The target is a SpoU-type tRNA/rRNA methyltransferase domain-containing protein from candidate phyla bacteria.

Target sequence: MHSLHFVAVNIRSAHNVGSLFRTADALGVAKIWLTGYTPTPEHAQVKKTALGAETSVPWEHVTDPIECLERLRRDGVRLVALEKADRSTDLADYVPVFPIALVLGNEVDGLTTMQIARCDEVVSIRQHGKKESLNVTIAAAIAAWGILNR

Starting binder sequence: QNAEEFIEGTEFSAAARELAEFLLSMVEQYEKYEEEVEEEIEEVEDDEEEAEELEEEYEEVKEEFEEFEEDLEEAIKIMVDLQEKIEARRQ

Co-folded model of the target and the binder:
């Protein structure tokens, strides 16, 4: 079974979280971990944008992102950071080993070096245009889609 | 640039097209949301403070969505490239 989780690390926008739920529901993501100051479905704006997906996709809030990553690792889940870094692998070249938690960083700063260091692998999406980064929800959708459709 | 027209003009695998059309549906969601907020603002127009608060909150979300829209065309190009590379590896 190809199990994929999302781990949202300090996502700022309630709208992005709601969209992440819709993406997870559409692609069959097994669970979303909302960590740090990431808004949860208890926030009205998350509910408005998730359009019911927050009731279909299991989720859990964990105050400390590092604690969440350690729990998942102890459960045998492979931690894959979605980020541009020195050791990153292009998504097109990445060979998934399930179960996977795709770790998604803050809209402004991404993932910290400490957070990336806790991940087993780092995957990046090669872009064709001039913009340096994609919206986190779009990046998560592309990565999850690419991982699940191998 | 019109993401809907770009999607219509692009050849996708069935799975990639489903994802692209899903992402496009979020644009349609925003259009519906905008109409609902405009109606709500009109309903409270004699309460200037509440109407202004609604408009300010919407403008913040609208800016984030405009960035989402700009990213959608790039996302589609990335998906096409990724699909081609994945299929090449299966062969």
């Amino acid at each position: 079974m190809h199990s994929l989780h999302f781990v949202a690390v300090n996502i700022r926008s309630a709208h992005n979280v709601g969209s992440l739920f819709r993406t997870a529901d559409a692609l069959g993501v097994a669970k979303i971990w909302l960590t740090g100051y990431t808004p949860t479905p208890e926030h009205a704006q998350v509910k408005k944008t998730a359009l019911g997906a927050e009731t279909s996709v299991p989720w859990e809030h964990v105050t400390d992102p590092i604690e969440c990553l350690e729990r998942l690792r102890r459960d045998g889940v492979r931690l894959v950071a979605l980020e541009k870094a020195d050791r990153s692998t292009d998504l097109a070249d990445y060979v998934p080993v399930f179960p996977i938690a795709l770790v998604l960083g803050n809209e402004v700063d991404g993932l910290t070096t400490m957070q990336i260091a806790r991940c087993d692998e780092v995957v990046s999406i090669r872009q064709h245009g001039k913009k340096e980064s994609l919206n986190v929800t779009i990046a998560a959708a592309i990565a999850a889609w690419g991982i699940l459709n191998r | 640039q019109n993401a809907e027209e770009f999607i219509e003009g692009t050849e996708f695998s069935a799975a990639a097209r489903e994802l692209a059309e899903f992402l496009l549906s979020m644009v349609e969601q925003y259009e519906k949301y905008e109409e609902e907020v405009e109606e709500e603002i009109e309903e409270v127009e004699d309460d200037e403070e509440e109407a202004e608060e609604l408009e300010e909150e919407y403008e913040e979300v609208k800016e984030e969505f405009e960035e989402f829209e700009e990213d959608l065309e790039e996302a589609i190009k990335i998906m096409v490239d990724l699909q081609e590379k994945i299929e090449a590896r299966r062969q």

All structures and binding changes described here are computed predictions rather than experimental observations.

Q: Is the Glu64Asn/Gln83Leu mutant predicted to be a poorer binder than the starting design?

A: Yes, a poorer one. In the binder's third helix, Glu64 hydrogen-bonds to target Ser13, whereas the shorter Asn64 hardly reaches it. Leu83 rests on target Trp145 as Gln83 does, but binder Met79 loses that ring. Either replacement could be responsible, and the starting design remains the current lead.

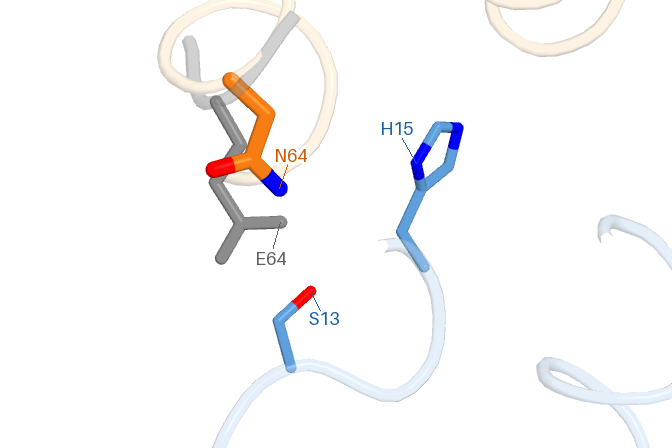
Glu64Asn near target Ser13 and His15, with the old side chain gray, the new one orange and target residues blue. Each close-up shows one of several predicted models, with close polar atoms joined by dashes; the description keeps to bonds found in a majority of the models.

Q: Could you tell me whether Tyr33Trp with Glu70Ile weakens predicted binding?

A: It is no weaker, just equivalent. Tyr33, in the second helix, only grazes target Gln45 and Lys48. The larger tryptophan lies against both and hydrogen-bonds to Gln45. Meanwhile, binder Tyr30 stops packing against target His15, and Ile70 gives up the glutamate's faint contact with target Lys131. Gains and losses may cancel, and neither replacement is kept.

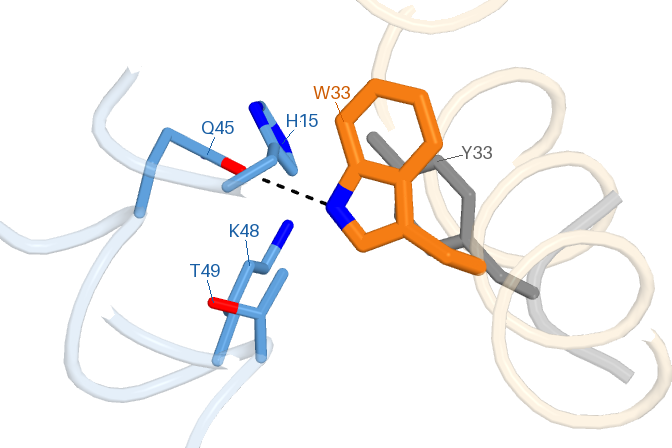
Tyr33Trp beside target His15, Gln45, Lys48 and Thr49.

Q: Do Ile86Leu and Arg89Lys do anything to predicted binding?

A: Not really, so the current lead stands. Both are conservative replacements near the end of the third helix. Leucine meets target Arg150 as isoleucine does. Lysine packs less against target Asp93 but preserves the arginine's salt bridge to it and its hydrogen bond to the target's Ala92 backbone, suggesting that either positive side chain serves.

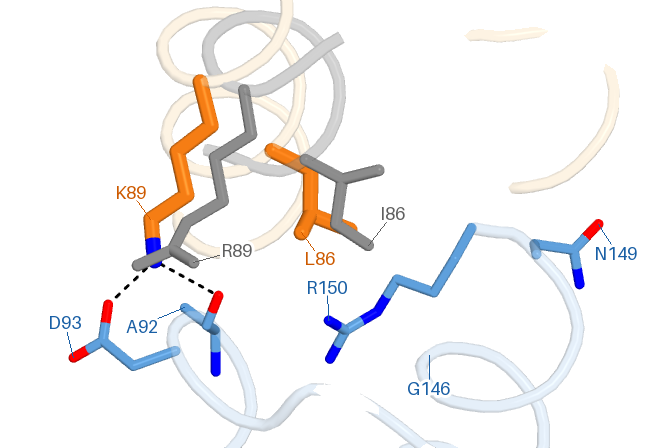
Arg89Lys and Ile86Leu near target Ala92, Asp93 and Arg150.

Q: Weaker or stronger in the model: the binder with Ile78Val and Leu82Arg?

A: Weaker, and the pair is dropped. Ile78 fits among target Ile125, Gln127, Leu134 and Ile142, and valine reaches only the first two. Arg82 retains the leucine's contacts with target Leu91, Ala92 and Trp145 and adds a hydrogen bond to the Gly146 backbone. However, it brings positive charge into a hydrophobic patch close to target Arg150, which is probably costly. Binder Arg90 also loses its bond to the target's Asn149 backbone.

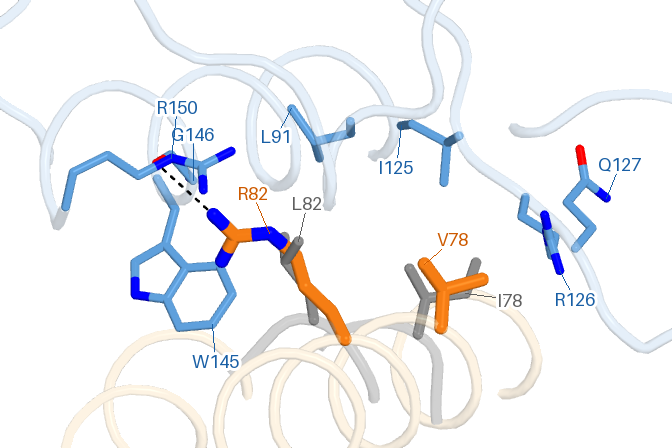
Leu82Arg and Ile78Val among target Leu91, Ile125, Gln127, Trp145 and Arg150.

Q: How would you characterise the computed effect of Ser25Arg with Ala75Glu?

A: Very unfavourable: predicted binding suffers greatly, and the mutant is discarded. It cannot be placed reliably on the target, so explanations rest on the old contacts. Ser25 hydrogen-bonds to target Arg22, which could repel an incoming arginine. Ala75 sits lightly against target Ile138 and Ile142, where glutamate would probably bury a charge.

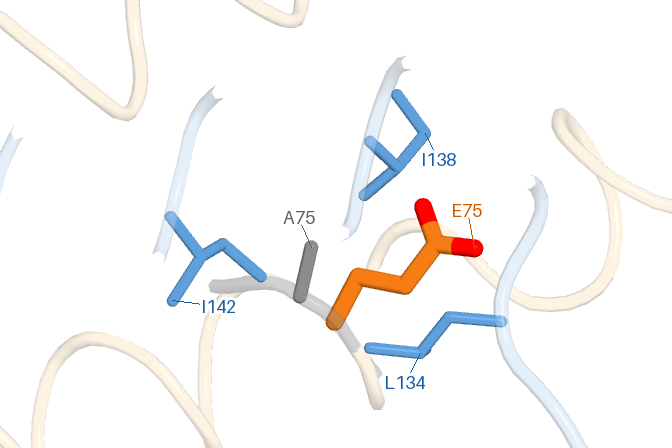
Ala75Glu facing target Leu134, Ile138 and Ile142.

Q: Is the Gln29Asp/Glu74Tyr mutant a poorer predicted binder than the current lead?

A: No, an equivalent one, and it is not adopted. Asp29 trades the glutamine's hydrogen bonds to target Arg22 and the Thr49 backbone for a salt bridge with Arg22. Tyr74 adds packing on target Lys131 and keeps the glutamate's bond to the His128 backbone, but loses the one to Gly129. Binder Ile78, Met79 and Asp81 also shed contacts, perhaps offsetting any gain.

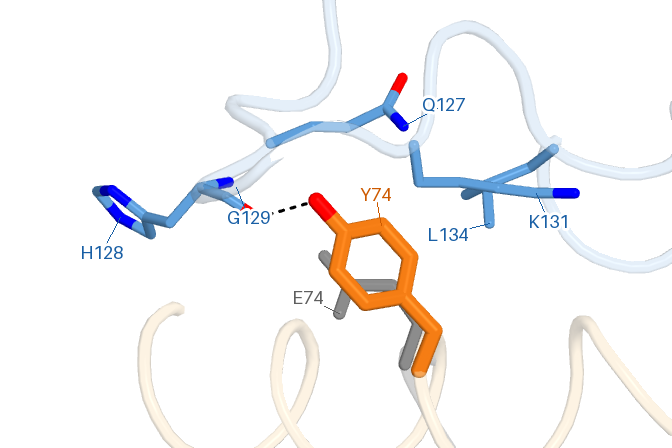
Glu74Tyr against target Gln127, His128, Gly129, Lys131 and Leu134.

Q: I wonder whether Phe68Tyr with Ile78Val makes for a weaker binder in the model?

A: Not weaker, about the same, and the current lead stays. Either aromatic ring at position 68 lies on target Ile138. Val78 misses target Leu134 but this time holds Ile142. Since valine is tolerated here, the earlier decline with Ile78Val and Leu82Arg may owe more to the arginine.

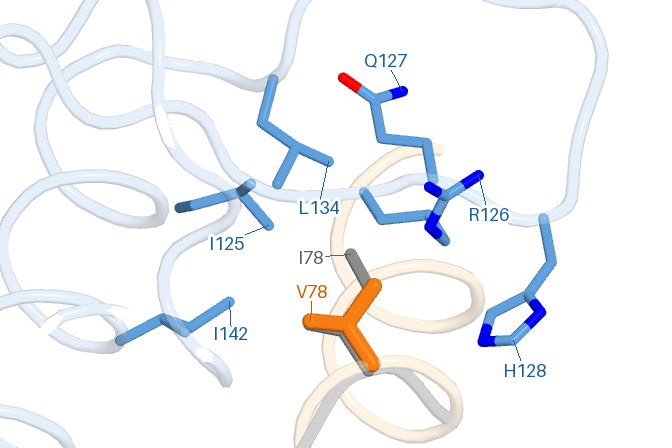
Ile78Val among target Ile125, Gln127, Leu134 and Ile142.

Q: Do Ala75Leu and Asp81Ser change predicted binding at all?

A: Yes, they weaken it, and both are left behind. Leu75 engages target Leu134, Ile138 and Ile142 more fully than alanine, while Ser81 loses the aspartate's contact with target His128. Binder Asp71, Glu74 and Met79 each lose packing too. The leucine may wedge its neighbours away despite its suitable chemistry, though the serine could share the blame.

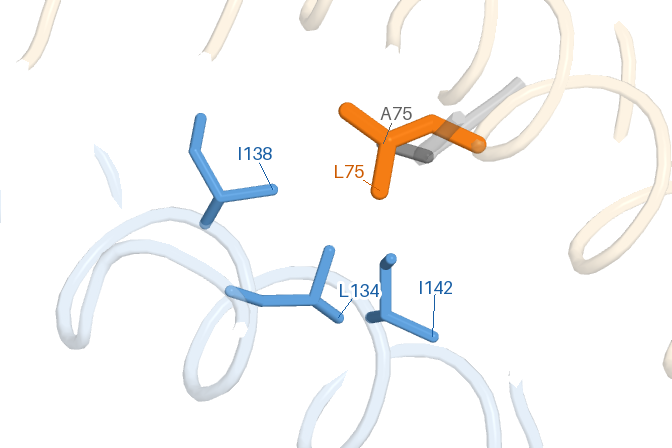
Ala75Leu beside target Leu134, Ile138 and Ile142.

Q: Is the binder with Phe22Val and Tyr33Leu predicted to be weaker or stronger?

A: Neither, so nothing is carried forward. Binder Phe22 spans target Arg22, Thr23 and Ala26, while the smaller valine touches Thr23 and Leu27. Leu33, like the tyrosine, makes only glancing contact. The second helix seems to resettle, with binder Ala15, Glu18 and Leu19 gaining contacts as Met26 and Gln29 lose some.

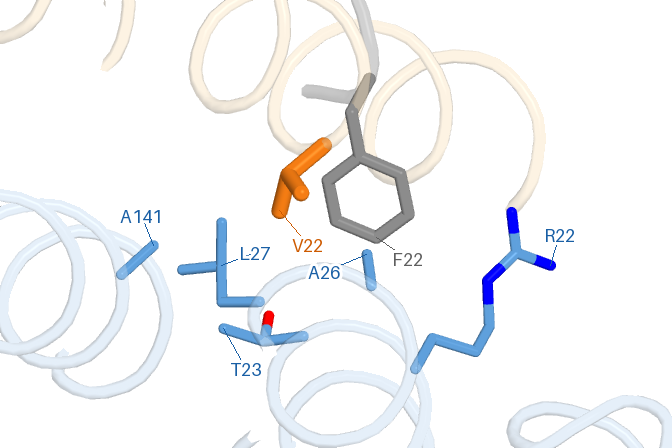
Phe22Val near target Arg22, Thr23, Ala26 and Leu27.

Q: How do Met26Gln and Glu64Ala affect modelled binding?

A: The effect is neutral, and the current lead is retained. Met26 packs against target Ser19, whereas the polar glutamine hydrogen-bonds to target Arg22. Ala64 gives up the bond to target Ser13 and touches His15 instead. That bond therefore looks dispensable, and its loss alone may not explain the Glu64Asn/Gln83Leu result.

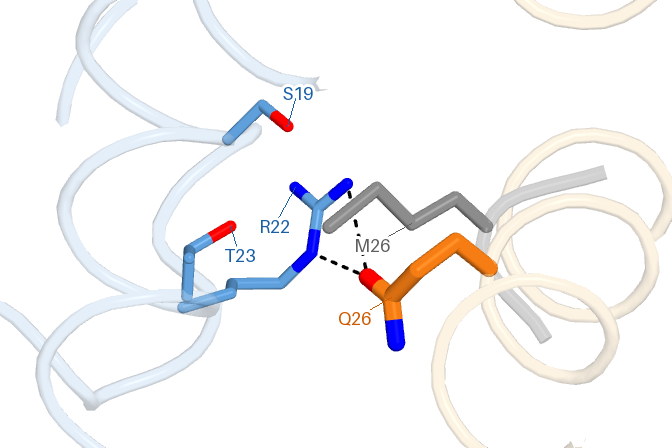
Met26Gln beside target Ser19, Arg22 and Thr23.

Q: Is the Phe22Val/Ile78Phe mutant expected to bind more poorly than the current lead?

A: Yes, and it is set aside. Val22 keeps only target Ala26 from the old ring's footprint. Phe78 still meets target Ile125 and Ile142 but exchanges Gln127 and Leu134 for Arg126, and binder Asp81 loses target His128. Val22 has already appeared in a neutral mutant, so a poor fit for the bulky ring at 78 is the likelier cause.

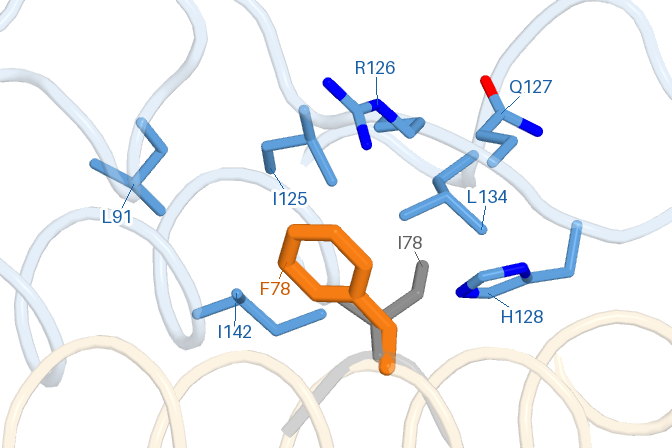
Ile78Phe among target Ile125, Arg126, Gln127, Leu134 and Ile142.

Q: Might you tell me whether Ala15Ser with Phe68Tyr weakens predicted binding?

A: Not weaker but stronger, and this mutant becomes the current lead. Ala15, in the second helix, merely brushes target Trp145, while the serine's hydroxyl allows a hydrogen bond to it. Tyr68 stays on target Ile138, and binder Tyr33 gains a bond to target Gln45. The serine is a plausible contributor, although it is never tested without the tyrosine.

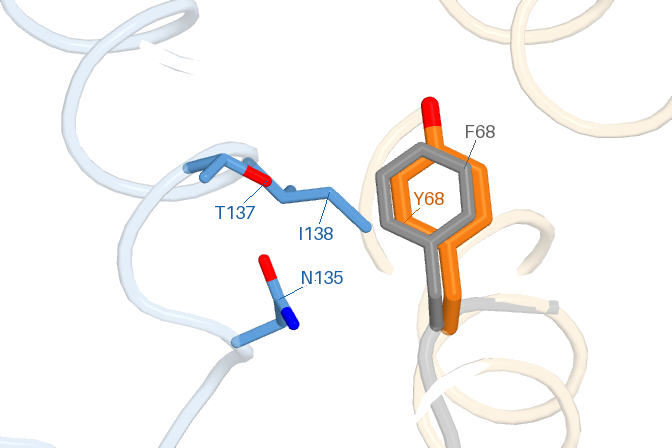
Phe68Tyr beside target Asn135, Thr137 and Ile138.

Q: Do Tyr30Gln and Asp71Glu have any effect on computed binding?

A: Yes, they weaken it and are not kept. Gln30 reproduces the tyrosine's packing and hydrogen bond with target His15. Glu71 preserves the aspartate's bond to the target's Asn135 backbone but loses its packing and salt bridge with Lys131. The longer side chain may misplace the charge, though losing the ring at 30 could also matter.

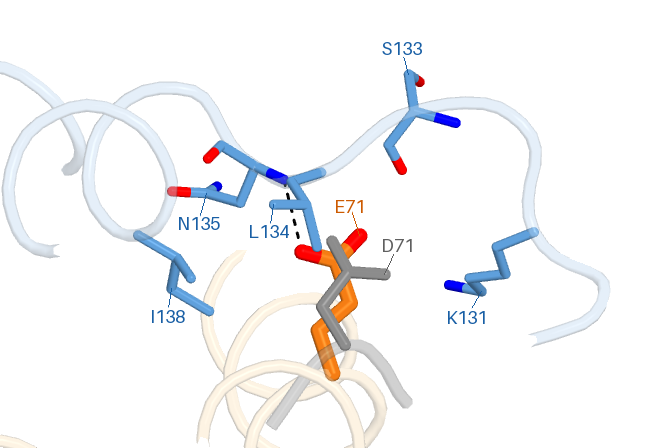
Asp71Glu near target Lys131, Leu134 and Asn135.

Q: Weaker or stronger, as predicted: the binder with Leu72Arg and Arg90Gln?

A: Far weaker, so the current lead holds. Arg90, at the binder's tip, hydrogen-bonds to the backbone of target Asn149 and Arg150, which the shorter glutamine scarcely reaches. Binder Gln29 also loses its bond to target Thr49. Both leucine and arginine at 72 only skim target Ile138. A charge there might disturb the binder's own packing, but the contacts do not fully explain so large a drop.

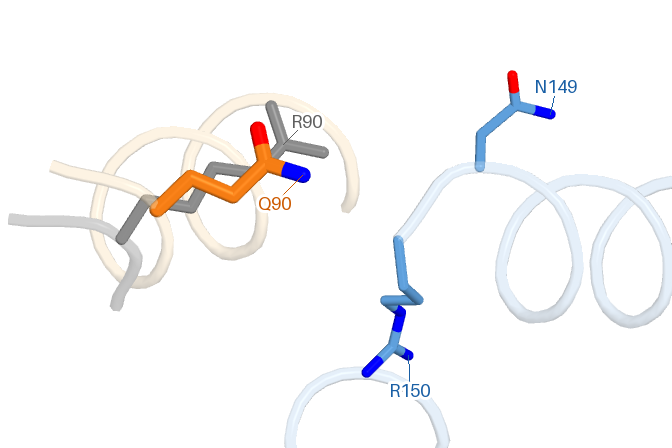
Arg90Gln beside target Asn149 and Arg150.

Q: How would you describe the predicted effect of Val61Ala with Ile86Leu?

A: Favourable: binding improves, and both replacements enter the current lead. Val61 has no lasting target contact at this stage, whereas alanine nestles against target His15. Leu86 keeps the isoleucine's contact with target Arg150. Binder Tyr33 and Val37 gain packing on target Lys48, Glu64 switches from target Ser13 to Asn16, and Tyr30 loses its bond to His15. The smaller residue at 61 may let the helices settle closer, but its contribution is not isolated.

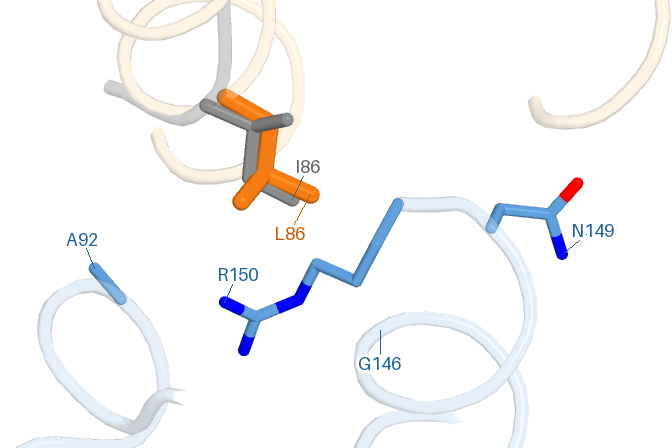
Ile86Leu near target Ala92, Gly146, Asn149 and Arg150.

Q: Is the Gln29Asp/Val80His mutant a poorer predicted binder than the current lead?

A: No, a better one, and both replacements are kept. Asp29 turns the glutamine's hydrogen bond with target Arg22 into a salt bridge and still packs on target Leu51. Neither valine nor histidine at 80 holds a target contact, though neighbouring Met79 gains target Ile142. Charge pairing may help, but Asp29 with Tyr74 is neutral, so any benefit appears to depend on context.

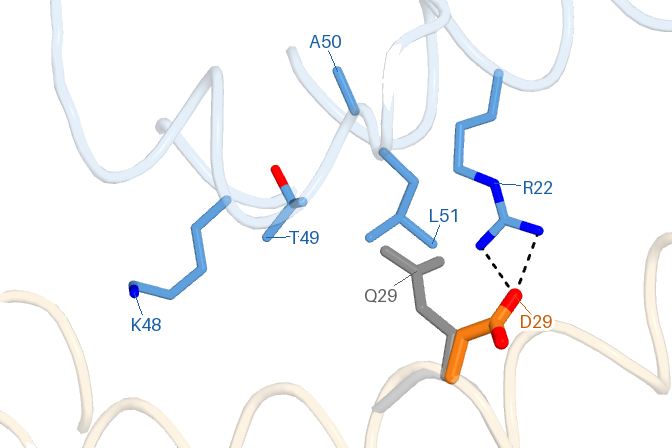
Gln29Asp near target Arg22, Thr49 and Leu51.

This mutant is the best design overall, carrying Ala15Ser, Gln29Asp, Val61Ala, Phe68Tyr, Val80His and Ile86Leu. It is predicted to bind far better than the starting design, with a confidently modelled interface.

Final binder sequence: QNAEEFIEGTEFSASARELAEFLLSMVEDYEKYEEEVEEEIEEVEDDEEEAEELEEEYEEAKEEFEEYEEDLEEAIKIMHDLQEKLEARRQ

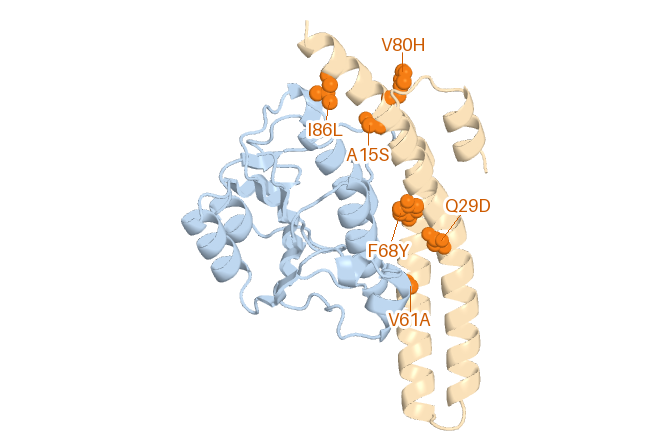
The final complex, with the target pale blue, the binder pale orange and side chains that differ from the start as orange spheres.

Q: What do the predictions favour in a binder for this target?

A: They favour a closely fitted hydrophobic centre. Binder Leu19 and Leu82 lie against target Trp145, an aromatic residue at 68 covers target Ile138, and a medium aliphatic side chain at 78 fits among target Ile125, Leu134 and Ile142. Alanine suits position 75, and also position 61 opposite target His15.

Around that centre, the preferred designs have serine at 15 bonding to target Trp145, aspartate at 29 facing target Arg22, and a short acidic residue at 71 beside the target's Asn135 backbone. A positive side chain at 89 pairs with target Asp93, and arginine at 90 reaches the target's Asn149 backbone.

Mutants with extra bulk at 75 or 78, arginine at 25, 72 or 82, or a shortened residue at 90 fare worse in the predictions. These replacements all come in pairs, so each warning is an inference. Added contacts alone are no guarantee of better predicted binding, particularly when neighbouring residues lose theirs.